Designing a minibinder against glutaredoxin

The target was glutaredoxin, with this sequence: MIEIYGIPKEAYHCYGCISAMKLLDDLGIPYTLKPVFKQVGVDIIPDRDMIEELAGRLNSKSLRFVYPQIFINNEHIGGYKELRAIYDY

The starting design was an 83-residue minibinder: NERRRRLEEAIRRLIAEFLRFYRRHLRRRGLEEEGEERARLFVSRRRFNEDEEIYEIVFMFNDADGNVHIWVYFVDEDGNLLQ

The predicted pose of the binder on its target:
């Protein structure tokens, strides 16, 4: 089970997020995107609940992160660089 | 008024904290070249209920590796940082 806390491409350009999802898509490996931005009407704003969920999983007291943040079977592995090292050298 | 003053002071402190990190980040990475990174600041107001307004303060930038740094703060009308 792979979970990616990241930014949907329509919200803001995040090369690491896009690349992580493309890598898994190309390999046919399922994952769940957990978007940290959401659309409310015409606005795209931070998703407080999602960001706080991530903070809880990382035991962080702050909401200051780099994205993407990736979990495999509930283990935090890091970002795209770490995912690529596992699946696509 | 005093409430507005406290809120403005809290926001200025957050901006200063972010800028210290951002400038330190640029120095450590040697990323002072034009067009490599630009920081963005978003401040928005949301009414949560009749008596609560929450201010969402977002700082963000793309780093040279293609990752995105996002700092999110939620501040109430009195300038208190919310978790």
């Amino acid at each position: 089970m792979i979970e990616i806390y990241g930014i949907p491409k329509e919200a803001y350009h995040c090369y690491g997020c896009i690349s992580a999802m493309k890598l898994l898509d190309d390999l046919g490996i399922p994952y769940t995107l957990k978007p940290v931005f959401k659309q409310v009407g015409v606005d795209i704003i931070p998703d407080r609940d999602m960001i706080e969920e991530l903070a809880g999983r990382l035991n962080s007291k702050s909401l200051r992160f780099v994205y993407p943040q990736i979990f495999i079977n509930n283990e935090h592995i890091g970002g795209y660089k770490e995912l690529r090292a596992i699946y696509d050298y | 008024n005093e409430r507005r003053r406290r809120l403005e002071e809290a926001i200025r402190r957050l901006i200063a904290e972010f800028l210290r990190f951002y400038r330190r980040h640029l120095r450590r990475r040697g990323l002072e070249e034009e067009g490599e990174e630009r920081a963005r600041l978003f401040v928005s107001r949301r009414r949560f209920n009749e008596d609560e307004e929450i201010y969402e303060i977002v700082f963000m930038f793309n780093d040279a590796d293609g990752n995105v740094h996002i700092w999110v703060y939620f501040v109430d009308e009195d300038g208190n940082l919310l978790q």

In the starting model, the binder's third strand ran along target residues Leu63 to Tyr67, joined to them by backbone hydrogen bonds. Binder Val68 and Ile70 lay against a hydrophobic patch including target Ile7, Phe37 and Tyr67, while the second strand covered target Tyr12, Phe37 and Pro46. All structures and effects described here were computed, and none was confirmed by experiment.

Each design was made from the current lead, and every change named is in the binder. The first, Arg47→His, left predicted binding unchanged. Neither side chain at this loop position kept a contact with the target, and the starting design remained the lead.

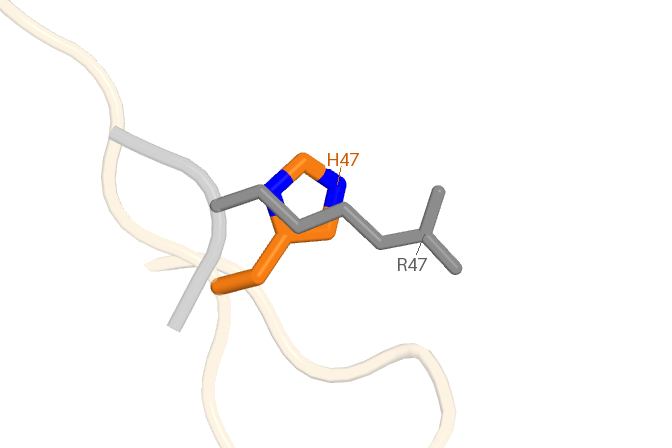
Arg47→His, with no target residue near enough to draw; close-ups show the old side chain in gray, the new one in orange and target residues in blue. In every panel, a dashed line is a polar contact in that particular model; the text counts only contacts that most of the models share.

Glu56→Phe with Gln83→Lys also made no real difference to predicted affinity. Glu56 had rested on target Pro46, and the ring reached Ile45 as well. Lys83 lay against target Glu52 and Leu63, where the glutamine had only brushed the surface. The added contacts brought no net benefit, and neither change was kept.

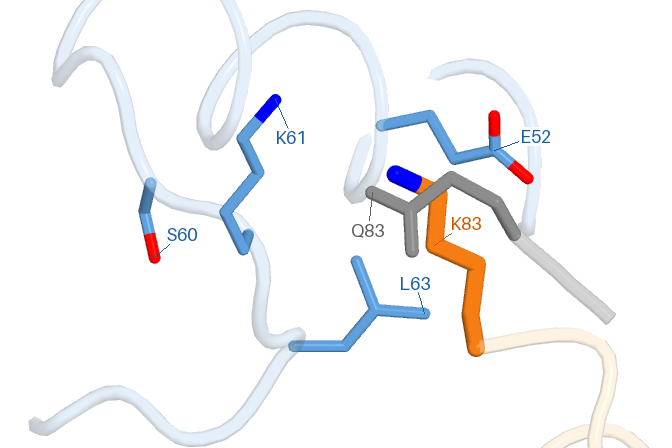
Gln83→Lys beside target Glu52, Ser60, Lys61 and Leu63.

With Asn67→Trp and Phe74→Gln, the design was far less likely to bind, by the model. Asn67 had touched target Val66, and Phe74 had covered target Arg48 and Leu63, but now the binder could not be placed reliably at all. Crowding by the tryptophan or loss of the aromatic ring could each have been responsible.

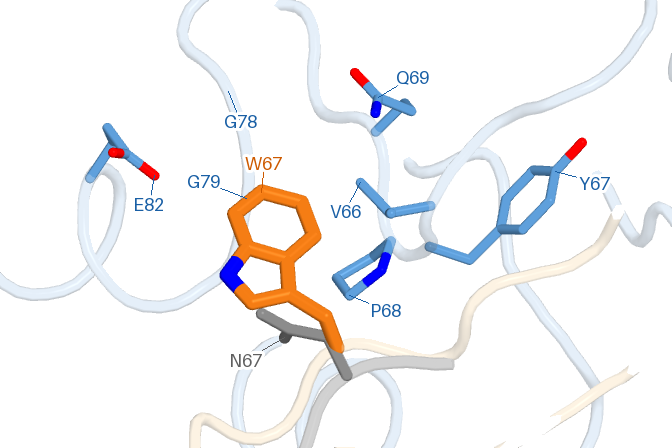
Asn67→Trp near target Val66, Tyr67, Pro68 and their neighbours.

Asn62→Ala was expected to reduce affinity. The asparagine had lain against target Tyr12 and hydrogen-bonded both to it and to the backbone of His13. Alanine, with no polar group, only grazed Tyr12, and the backbone bond from binder Val72 to target Leu63 also disappeared. Asn62 probably anchored this end of the interface.

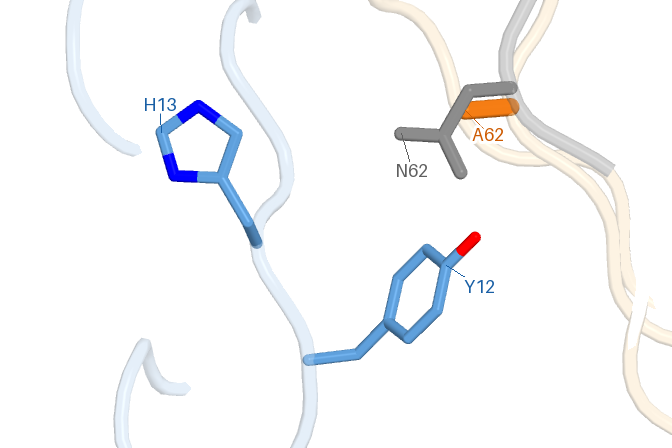
Asn62→Ala next to target Tyr12 and His13.

Phe74→Tyr increased predicted affinity and became the current lead. The ring still covered target Arg48 and Leu63, while binder Val72 now settled against target Leu63 and binder Tyr73 against target Arg64. A hydroxyl may suit this partly polar spot, although no new hydrogen bond appeared.

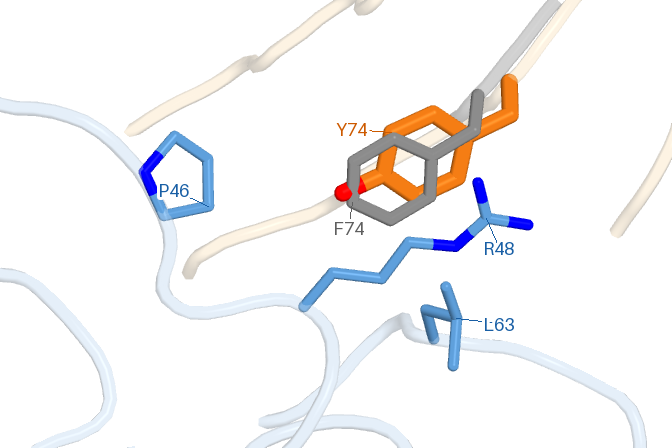
Phe74→Tyr among target Pro46, Arg48 and Leu63.

Predicted binding was reduced by Val58→Thr. Valine had touched target Phe37 and Pro46, whereas threonine kept only Pro46, and binder Glu56 and Tyr73 lost their contacts. The two side chains are similar in shape, so the likely problem was a hydroxyl in hydrophobic surroundings.

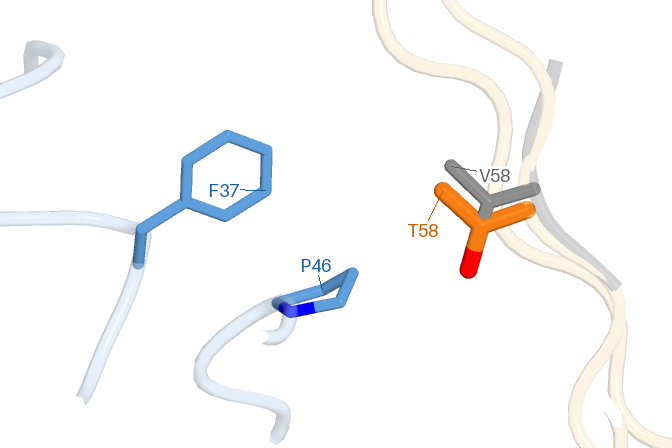
Val58→Thr facing target Phe37 and Pro46.

Asn62→Gln lowered predicted affinity. The longer amide still bonded to the backbone of target His13 and reached that of Tyr15, but it gave up the hydrogen bond to Tyr12. Binder Gly66 also lost its backbone bond to Tyr15. Taken with the alanine result, this suggested that the site needed both asparagine's amide and its length.

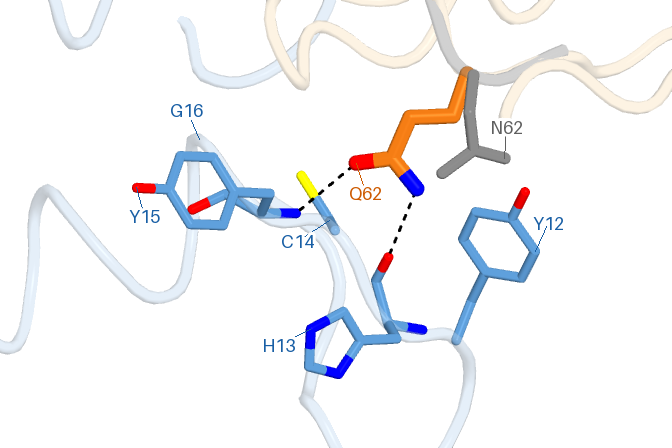
Asn62→Gln alongside target Tyr12 through Gly16.

Arg47→His, now made in the Tyr74 lead, again left predicted binding where it was. As before, neither residue engaged the target, and the arginine stayed.

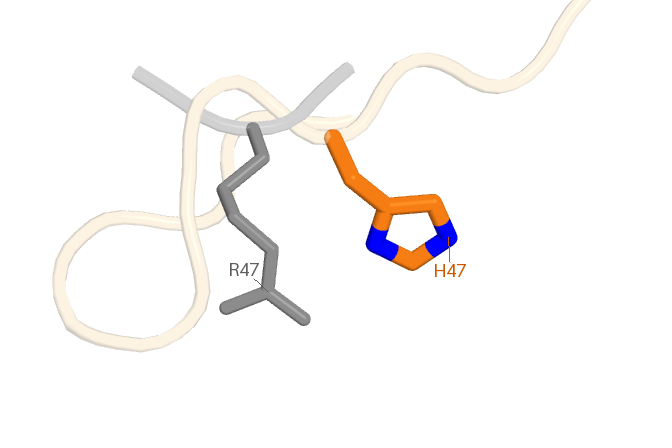
Arg47→His, with the old binder laid onto the new pose and no target residue close enough to show.

The design with Glu50→Pro was more likely to bind, by the model, and took over as the lead. Neither residue held a contact with the target, so contacts did not explain the gain. Proline restricts the backbone and may have steadied this binder loop.

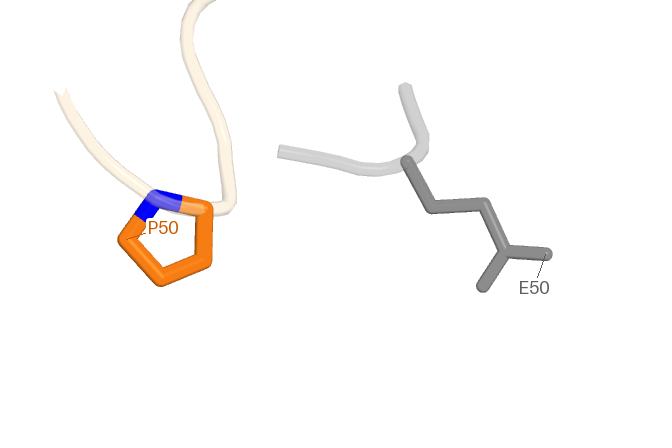
Glu50→Pro, with the old binder superimposed on the new pose and no target residue in range.

Glu8→Ala together with Gln83→Asn was expected to enhance affinity, and both were carried forward. Position 8, in the binder's first helix, stayed clear of the target, and Asn83 touched target Leu63 as the glutamine had in the preceding lead. Binder Val58 loosened its hold on target Pro46. None of this explained the gain, and neither change could be credited alone.

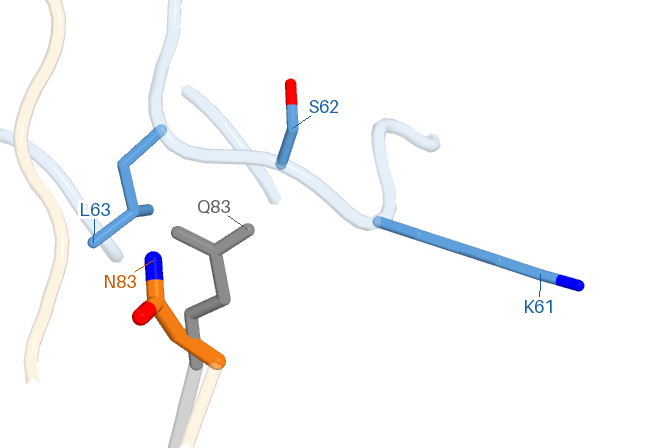
Gln83→Asn near target Lys61, Ser62 and Leu63.

Predicted affinity decreased with Glu56→Ser and Ile70→Val. Serine scarcely reached target Pro46, where the glutamate had rested. Val70 kept target Phe37, Tyr67 and the backbone bond to Phe65, but fell short of Ile7. Both changes shortened a side chain at the interface, so this design alone could not assign the loss.

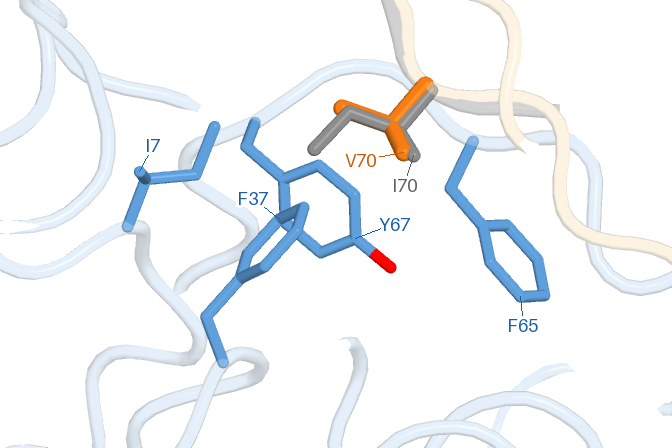
Ile70→Val among target Ile7, Phe37, Phe65 and Tyr67.

Glu17→Asp had essentially no effect on predicted binding. The glutamate had formed a salt bridge from the binder's first helix to target Arg64, which the shorter aspartate did not maintain. That bridge apparently contributed little, though the lead kept Glu17.

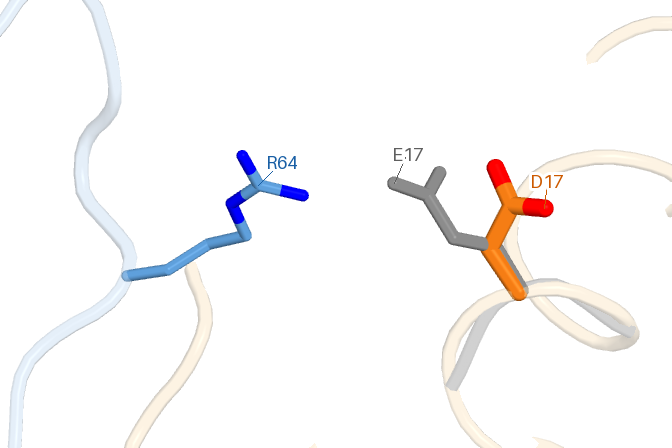
Glu17→Asp opposite target Arg64.

Glu56→Val made the design less likely to bind, by the model. Valine still touched target Pro46, and binder Val58 and Val72 closed in on it too. However, binder Arg46 left target Ile45, binder Phe48 left target Arg48, and binder Tyr73 left target Arg64. Since phenylalanine had been tolerated at 56 and serine had accompanied a loss, reach may have mattered more than charge, though both of those designs carried a second change.

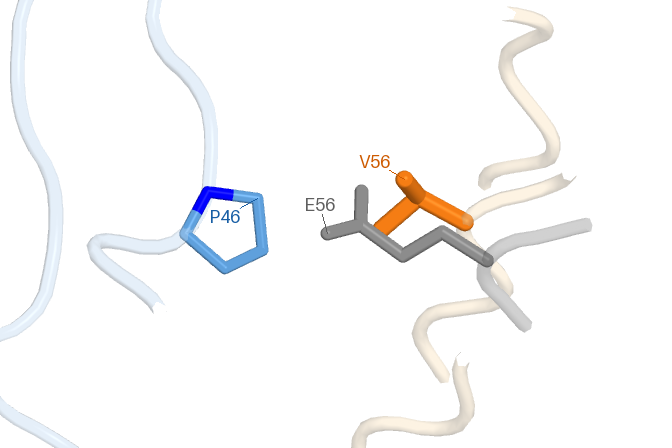
Glu56→Val beside target Pro46.

Val58→Thr, repeated in the current lead, sharply reduced predicted affinity. Threonine actually made firmer contact with target Pro46 than valine did here, but binder Arg46, Glu56 and Tyr73 all lost their target partners. A polar group at 58 seemed to unsettle the surrounding interface.

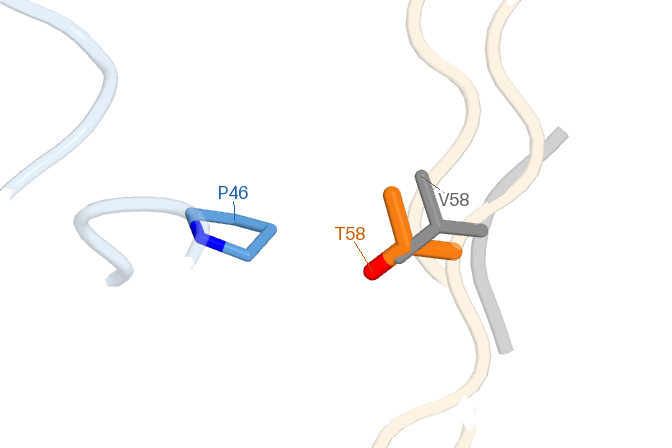
Val58→Thr against target Pro46.

Predicted binding was unchanged by Asn1→Ser with Ile70→Val, and the lead stood. Position 1 lay away from the target with either residue, and Val70 again lost Ile7 while keeping the other contacts. Valine therefore looked tolerable at 70, which pointed to Ser56 as the likelier cause of the earlier loss.

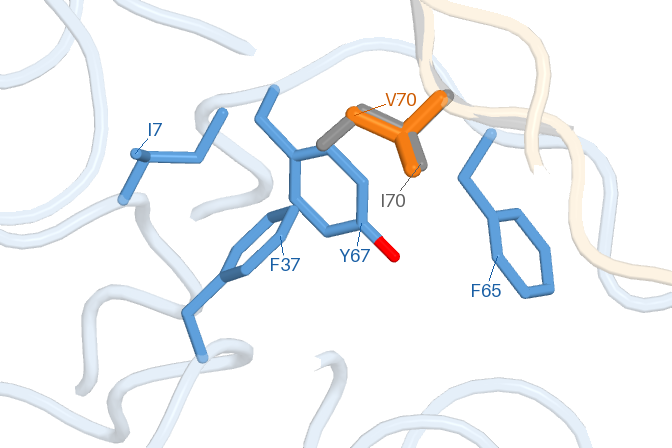
Ile70→Val with target Ile7, Phe37, Phe65 and Tyr67 around it.

Arg46→Phe combined with Val58→Ile was expected to weaken binding. The phenylalanine lost the arginine's contact with target Ile45, which binder Arg47 took up instead. Ile58 pressed more closely on target Pro46 than valine had, but binder Phe48 and Tyr73 came away from the target. Either change could have caused the decline.

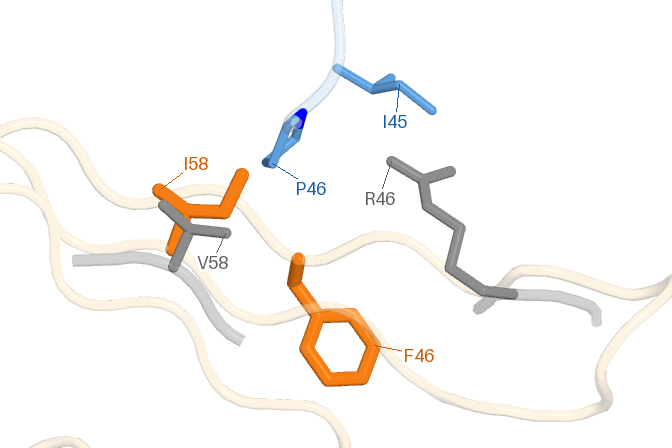
Val58→Ile and Arg46→Phe near target Ile45 and Pro46.

Arg46→His on its own decreased predicted affinity. Like phenylalanine, histidine failed to stay against target Ile45, and binder Phe48 again parted from target Arg48. Arginine's long, flexible chain probably reached Ile45 in a way that neither ring could.

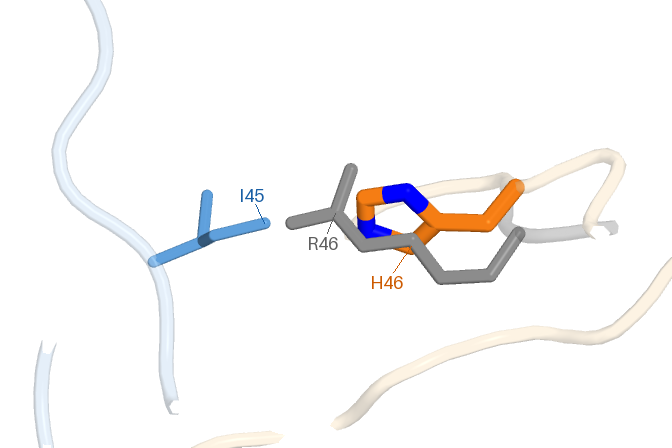
Arg46→His next to target Ile45.

The best design overall carried Phe74→Tyr, Glu50→Pro, Glu8→Ala and Gln83→Asn. Its interface was modelled with confidence, and its predicted binding was far better than that of the starting design.

Its sequence was: NERRRRLAEAIRRLIAEFLRFYRRHLRRRGLEEEGEERARLFVSRRRFNPDEEIYEIVFMFNDADGNVHIWVYYVDEDGNLLN

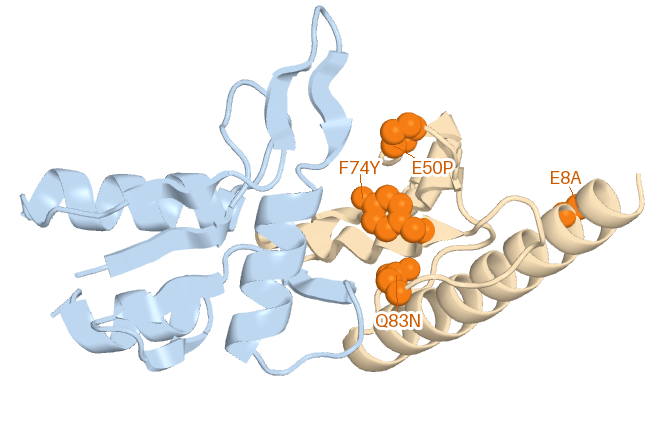
The final complex, with the target in pale blue, the binder in pale orange and the side chains that differ from the start as orange spheres.

For this target, the predictions favored a binder strand paired with target Leu63 to Tyr67, with hydrophobic side chains at binder 68 and 70 against the patch around target Ile7, Phe37 and Tyr67. Isoleucine or valine served at 70. They favored asparagine at binder 62 for hydrogen bonds to target Tyr12 and His13, and tyrosine at 74 over target Arg48 and Leu63. Around target Ile45 and Pro46, they preferred arginine at binder 46, a side chain with some reach at 56, and valine at 58. Away from the contacts, proline at 50 helped, as did the pairing of Ala8 with Asn83.

The predictions counted against threonine at 58, alanine or glutamine at 62, rings at 46, short side chains at 56, and the combination of Trp67 with Gln74. The salt bridge to target Arg64 appeared dispensable, and a closer contact at one position did not raise predicted affinity when neighbouring contacts were lost along with it.